Nanobody variants against a MoaF-like domain-containing protein

The target is a MoaF-like domain-containing protein: MNASTRRPPFAGKTFEVRYDGLTALNAYDEDGRHMRYAITDGPYAGATGEVEYTWQPVAADTYAIAWQEADRATVVHIDDFAAGTSRTFFTAASLDFHRLDGSLRAV

The starting nanobody (VHH), numbered sequentially along its chain, is: ELQLVESGGGLVQAGGSLTVSCAASGRTISGNPVAWSRQAPGKERELVAGIYFKDVTTYADTVKGRFTISRDNAKNTLYLQMNSLKPEDTAMYYCAAQPPPRNLGRSEFAYWGQGTQVTVSG

Folding the sequences together gives this model.
């Protein structure tokens, strides 16, 4: 079997993402498939979660990172790790659609 | 069952310092997400500091640079050192802990103490 899962360069690292009204930690596991998050500021501060994500390079140092929550909320990040920016498209389980722009930094 | 008891609250002048403590019993907190929250009368709880995955510490913007969270695993105790206190820091301060994060899905802080009052006079 030659189907090896490539690890993204952000695997094993933890990042703080900051949007207007929401701050979170995203801790990417070493396996390149799981991420744990903690919401540290905003209405949902204190919540944590673990997701299985997919990812794709979209430009140098920029990755699309996507997952679905257990309640089927769907999240797509476009993260530029060199510029330290994050853009997120979030569809809640209610189908409300949100776009968040913010910063990203390694912690 | 994990139990959390806060202590060290009191009256402090603006600009002063105070350390609040949270003694845990029944189970260790060393592997769990832990946090300090606060609640002023008539307001919702506000997470002010936390220790999360890989011992990463976090702070609300309103307290960053003034507050320091720490954990002493030997004493099974969580601390919040509060410096440069302001009247708006007046609140009941609660210690909180989560179960270990072992499963896909969401978790929240499920274990809470009864709180310790911090009052900052100007």

All structures and binding outcomes described here are computational predictions, not measurements.

The first step puts threonine in place of Leu104, in the binder's CDR3, and the modelled interface is essentially unchanged. Leucine rests against target Glu50 and Val51, whereas the smaller, more polar threonine only grazes target Ala70. That packing seems to matter little in the starting design, which remains the running best.

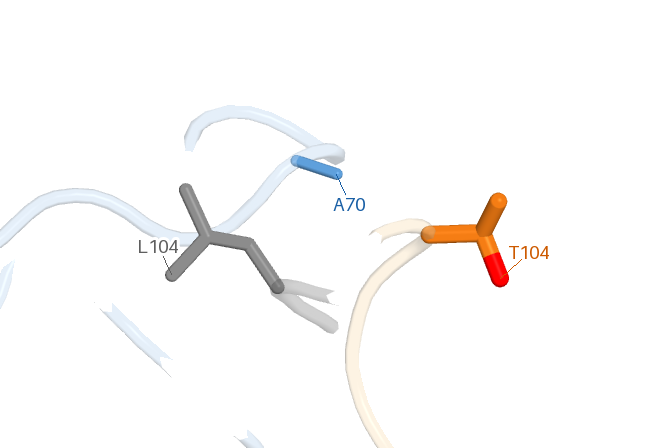
Threonine in place of Leu104 near target Ala70, with the old binder laid onto the new pose, the old side chain gray, the new one orange and target residues blue. The close-ups each come from a single predicted structure, whose polar contacts are dashed; the text counts only contacts that most of the models share.

With isoleucine in place of Leu104, the calculation again shows no preference. Isoleucine keeps the contacts with target Glu50 and Val51 and also reaches Glu52, without apparent benefit. Leucine stays.

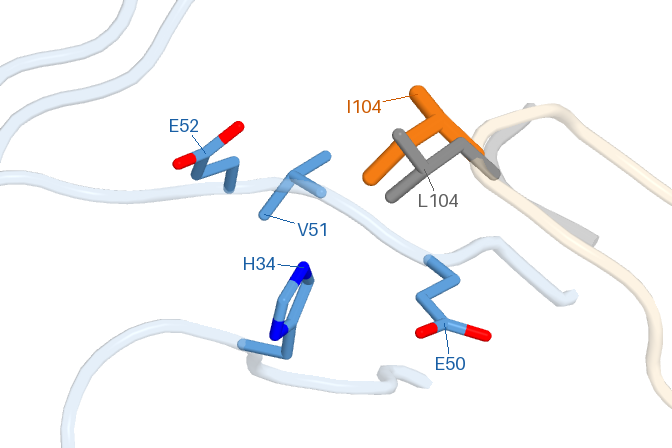
Isoleucine in place of Leu104, with target His34, Glu50, Val51 and Glu52.

Leucine in place of Thr58, in CDR2, is disfavored by the calculation. Threonine sits against target Leu25 and Thr40. The variant cannot be placed on the target with confidence, so it is only a guess that the longer side chain fits poorly. Thr58 is retained.

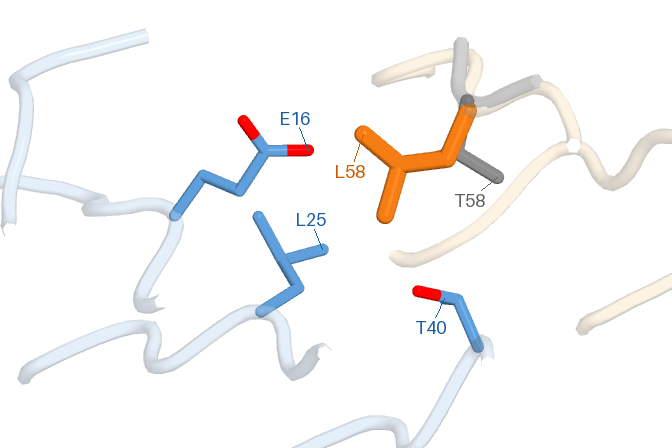
Leucine in place of Thr58, with target Glu16, Leu25 and Thr40.

Methionine in place of Phe109, in CDR3, leaves the modelled interface about level. The ring lies on target Gly46, while methionine finds no lasting partner. Elsewhere, binder Asn32, Pro33 and Lys54 gain contacts as binder Tyr52, Thr58 and Asp61 lose some. These shifts may offset one another, and the substitution is not kept.

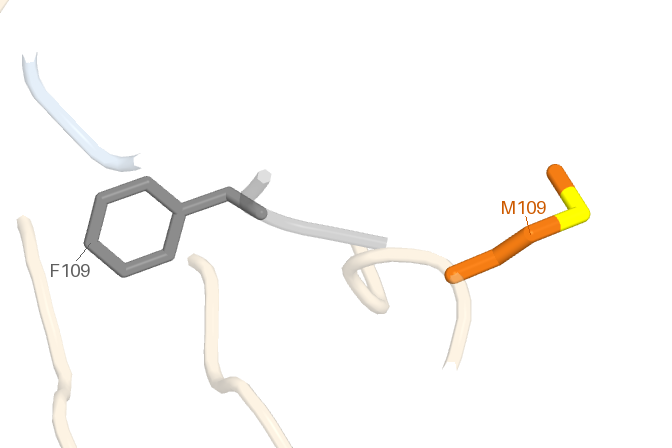
Methionine in place of Phe109, with the old binder laid onto the new pose.

Threonine in place of Ser107, also in CDR3, is neither favored nor disfavored. Both residues hydrogen bond to target Thr48 backbone to backbone, an interaction that needs no particular side chain. A further hydrogen bond to that residue and a contact between binder Glu108 and target Ala47 bring no clear advantage, so serine remains.

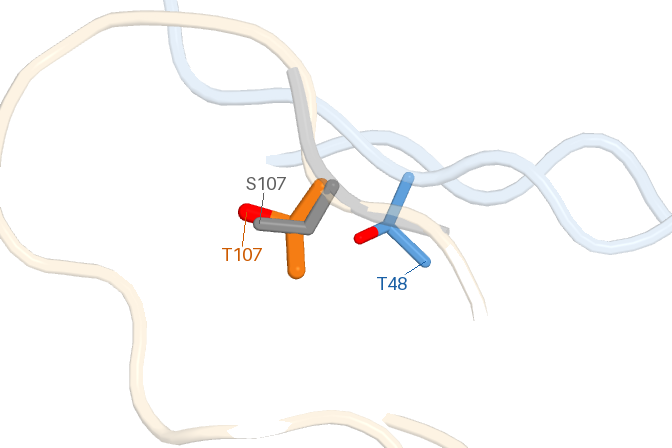
Threonine in place of Ser107, with target Thr48.

The next step tries phenylalanine in place of Leu104, and the modelled interface holds steady. The ring trades leucine's contacts with target Glu50 and Val51 for packing against His34, while binder Arg106 gains a hydrogen bond to target Tyr37. The starting design is still the running best.

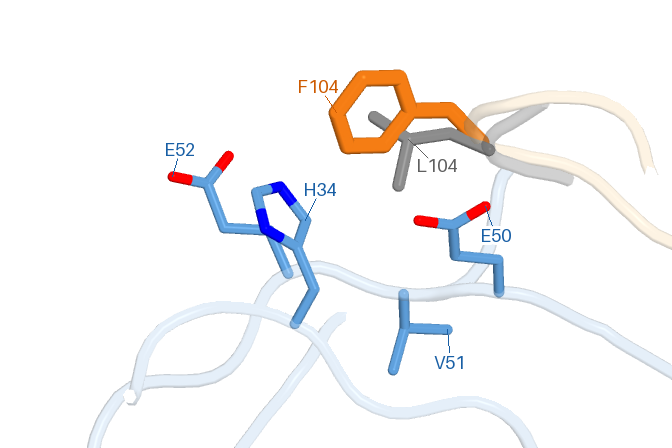
Phenylalanine in place of Leu104, with target His34, Glu50, Val51 and Glu52.

With isoleucine in place of Val56, in CDR2, the modelled interface improves greatly. Valine touches target Leu25 and Val107, and isoleucine keeps both while extending to target Thr14. It has the same branching near the backbone and an extra carbon, which probably fills space over the target's strands. The hydrogen bond from binder Arg106 to target Tyr37 also appears, though it brought no evident gain in the previous step. This variant becomes the running best.

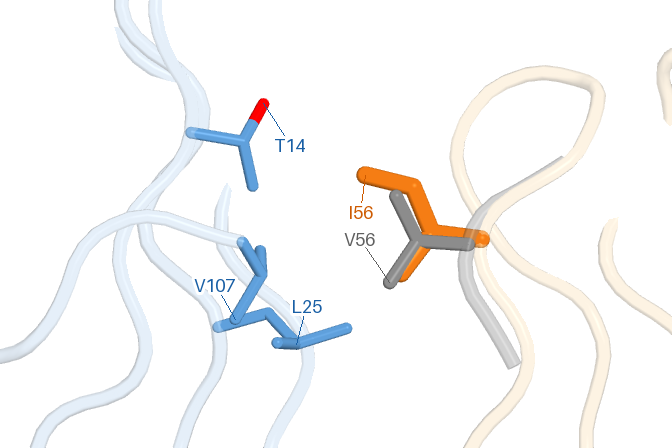
Isoleucine in place of Val56, with target Thr14, Leu25 and Val107.

Phenylalanine in place of Leu104, now tried alongside Ile56, is disfavored. The ring lies against target His34 and Glu50 and gives up leucine's contact with Val51. The contacts do not explain why a previously neutral substitution now carries a cost, but the comparison shows that an outcome can depend on the rest of the design. Leucine is kept.

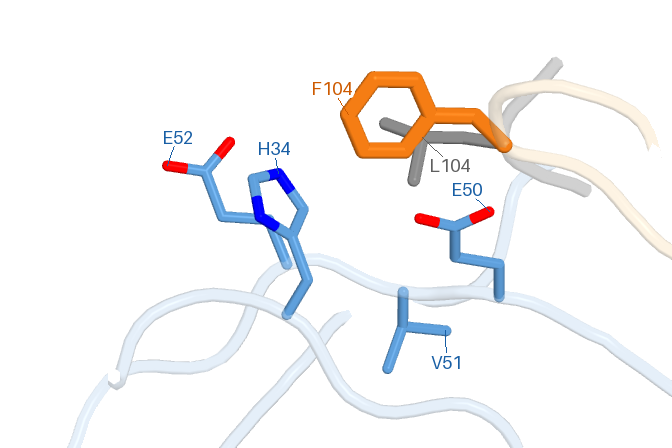
Phenylalanine in place of Leu104, with target His34, Glu50, Val51 and Glu52.

Lysine in place of Arg106, in CDR3, makes the modelled interface deteriorate. Arginine forms salt bridges with target Glu69 and Asp71 and a hydrogen bond to Tyr37. Lysine still leans on target Glu69 and pairs with Asp71, but loses the other interactions. Positive charge alone seems insufficient, probably because arginine's broad guanidinium group can engage more partners at once. Arg106 stays.

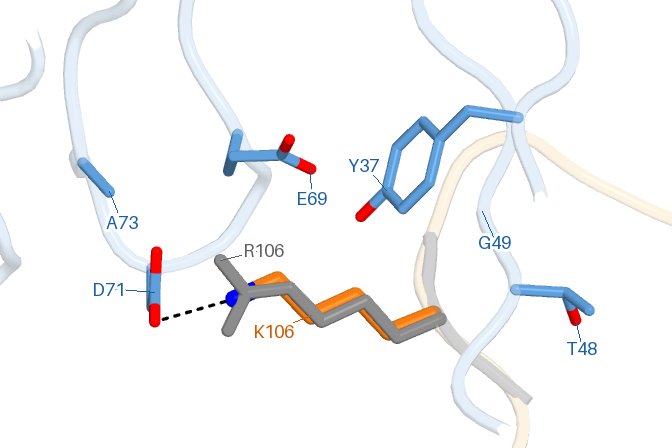
Lysine in place of Arg106, with target Tyr37, Glu69 and Asp71.

Arginine in place of Asn103, in CDR3, is favored by the calculation. Asparagine has no stable contact with the target, whereas the longer arginine lies along target Glu50 and forms a salt bridge with it. Hydrogen bonds also appear from binder Lys54 to target Thr14, and from the backbone of binder Leu104 to target Glu50. The new charge pair plausibly steadies the loop, and Arg103 joins Ile56 in the running best.

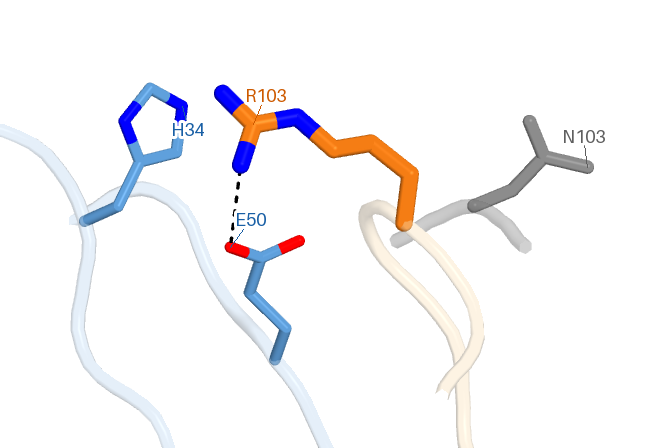
Arginine in place of Asn103, with target His34 and Glu50.

The calculation disfavors aspartate in place of Phe53, in CDR2. The ring covers a broad patch made of target Leu25, Ala27, Arg36, Tyr37 and Ala38. Aspartate offers only a salt bridge to target Arg36, and binder Lys54 loses its hydrogen bond to target Thr14. A charge pair apparently cannot make up for so much lost packing, and phenylalanine is retained.

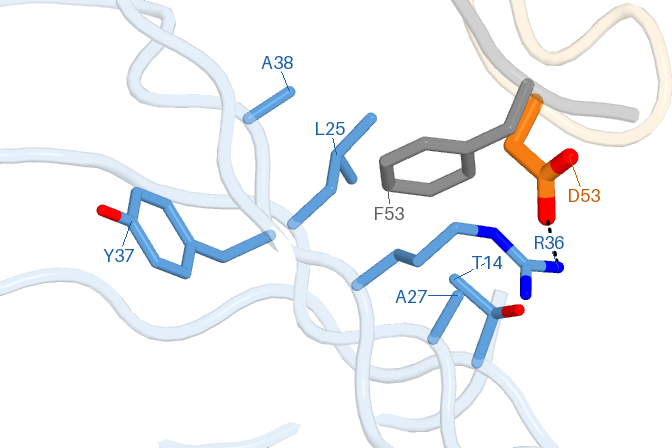
Aspartate in place of Phe53, with target Leu25, Ala27, Arg36, Tyr37 and Ala38.

Phenylalanine in place of Glu108, in CDR3, makes no appreciable difference to the modelled interface. Both side chains rest on target Ala47 despite their very different chemistry, which suggests a tolerant position. Binder Lys54 gains a hydrogen bond to the backbone of target Gly12, but the running best is unchanged.

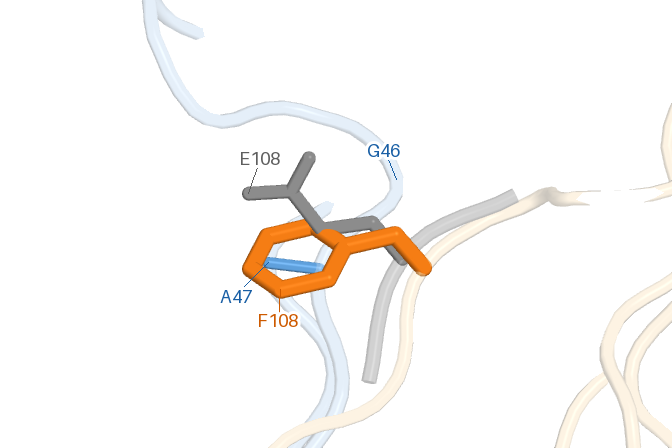
Phenylalanine in place of Glu108, with target Gly46 and Ala47.

With leucine in place of Tyr52, in CDR2, the modelled interface deteriorates sharply. Tyrosine spans target Ala38, Thr40 and Thr48, while leucine reaches only Ala38. The loss spreads to its neighbours: binder Phe53 and Ile56 both leave target Leu25, and binder Lys54 no longer bonds to target Thr14. A large, flat side chain here may help seat the whole loop. The substitution is dropped.

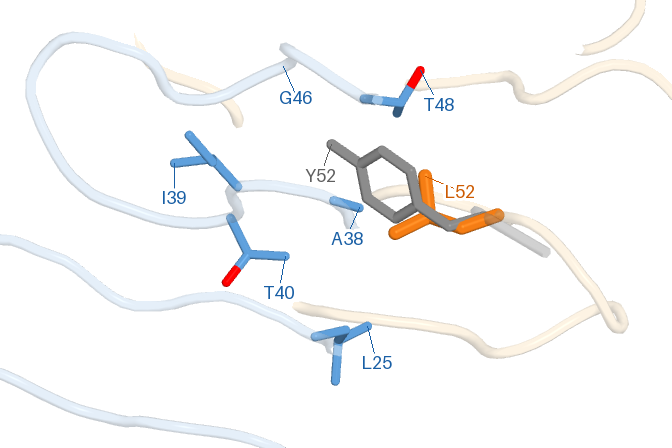
Leucine in place of Tyr52, with target Leu25, Ala38, Thr40 and Thr48.

Tryptophan in place of Leu104 is disfavored. In the running best, leucine lies along target Glu50, Val51 and Glu52, and its backbone hydrogen bonds to Glu50. Tryptophan loses that bond and merely brushes target Glu50, suggesting that the indole is too bulky to settle against this strand. Leucine stays.

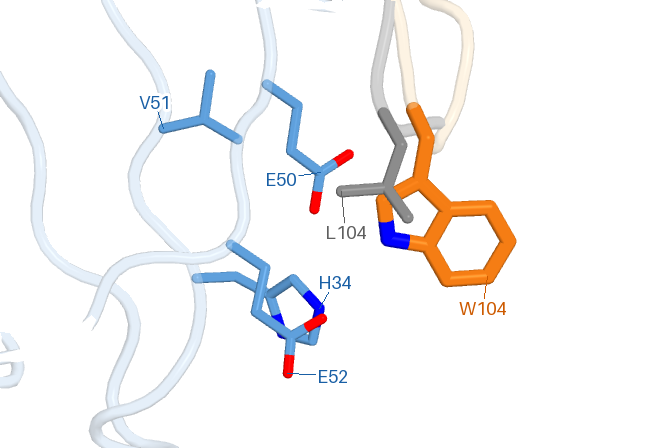
Tryptophan in place of Leu104, with target His34, Glu50, Val51 and Glu52.

Histidine in place of Gln98, in CDR3, comes out about even in the calculation. Like glutamine, it hydrogen bonds to the backbone of target Gly46 and touches Thr48, which may be enough at this position. The hydrogen bond to target Thr48 disappears without clear cost, as do the salt bridge from binder Asp61 to target Arg18 and the bond from binder Leu104 to target Glu50. Glutamine is kept.

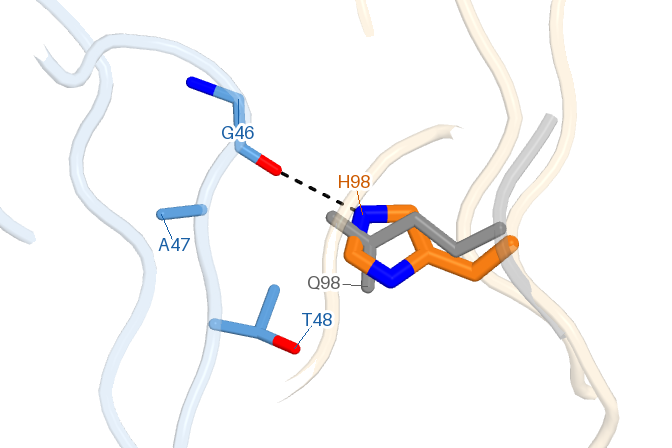
Histidine in place of Gln98, with target Gly46, Ala47 and Thr48.

With tryptophan in place of Tyr52, the modelled interface improves. The indole keeps tyrosine's contacts with target Ala38, Thr40 and Thr48 and adds Leu25 and Gly46. Mostly small residues make up this surface, probably leaving room for a wide ring, an idea that also fits leucine's poor showing. Trp52 is carried into the running best.

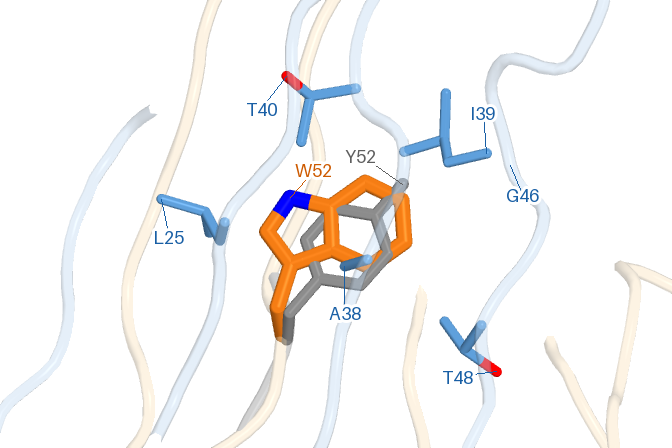
Tryptophan in place of Tyr52, with target Leu25, Ala38, Thr40, Gly46 and Thr48.

Isoleucine in place of Gly105, in CDR3, is strongly disfavored. Glycine's backbone hydrogen bonds to the backbone of target Glu50, whereas isoleucine makes only glancing contact with Glu50 and Val51. The binder shifts on the target: its Trp52 loses target Gly46 and Thr48, and its Phe53 loses target Leu25. New contacts from binder Pro33 and Ile56 do not compensate. A branched side chain probably keeps the backbones from approaching each other, and glycine is retained.

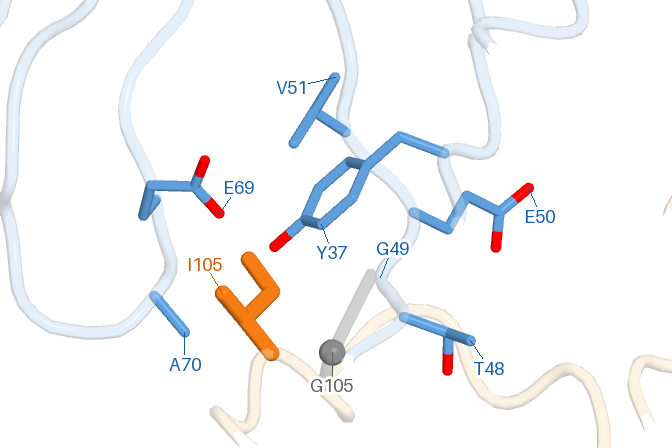
Isoleucine in place of Gly105, with target Thr48, Gly49, Glu50 and Val51.

The best design overall carries Trp52, Ile56 and Arg103. The calculation favors it strongly over the start and predicts its interface with confidence. Its sequence is: ELQLVESGGGLVQAGGSLTVSCAASGRTISGNPVAWSRQAPGKERELVAGIWFKDITTYADTVKGRFTISRDNAKNTLYLQMNSLKPEDTAMYYCAAQPPPRRLGRSEFAYWGQGTQVTVSG

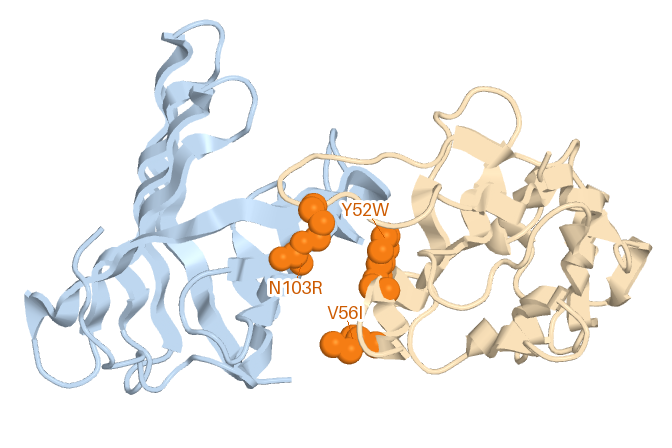
The whole final complex, with the target pale blue, the binder pale orange and the side chains that differ from the start as orange spheres.

Against this target, the predictions favor broad, largely nonpolar packing from CDR2. That means a large aromatic at binder position 52, with tryptophan the best of those tried, and phenylalanine at 53, together covering the strands around target Leu25 and Ala38. Isoleucine suits binder position 56, where it reaches target Thr14, and threonine is preferred to leucine at 58.

From CDR3, the predictions favor backbone pairing supported by positive charges. Binder Gly105 and Ser107 bond to the backbones of target Glu50 and Thr48, and a hydrogen bond donor at binder position 98 meets target Gly46. Arginine is preferred at binder position 103, facing target Glu50, and at 106, facing target Glu69 and Asp71.

Binder positions 98, 107, 108 and 109 tolerate the alternatives tried, and position 104 is safest with a moderately sized side chain such as leucine. The predictions argue against aromatic rings at 104 in the improved designs, aspartate at 53 and lysine at 106, and most strongly against replacing the ring at 52 with leucine or adding bulk at 105.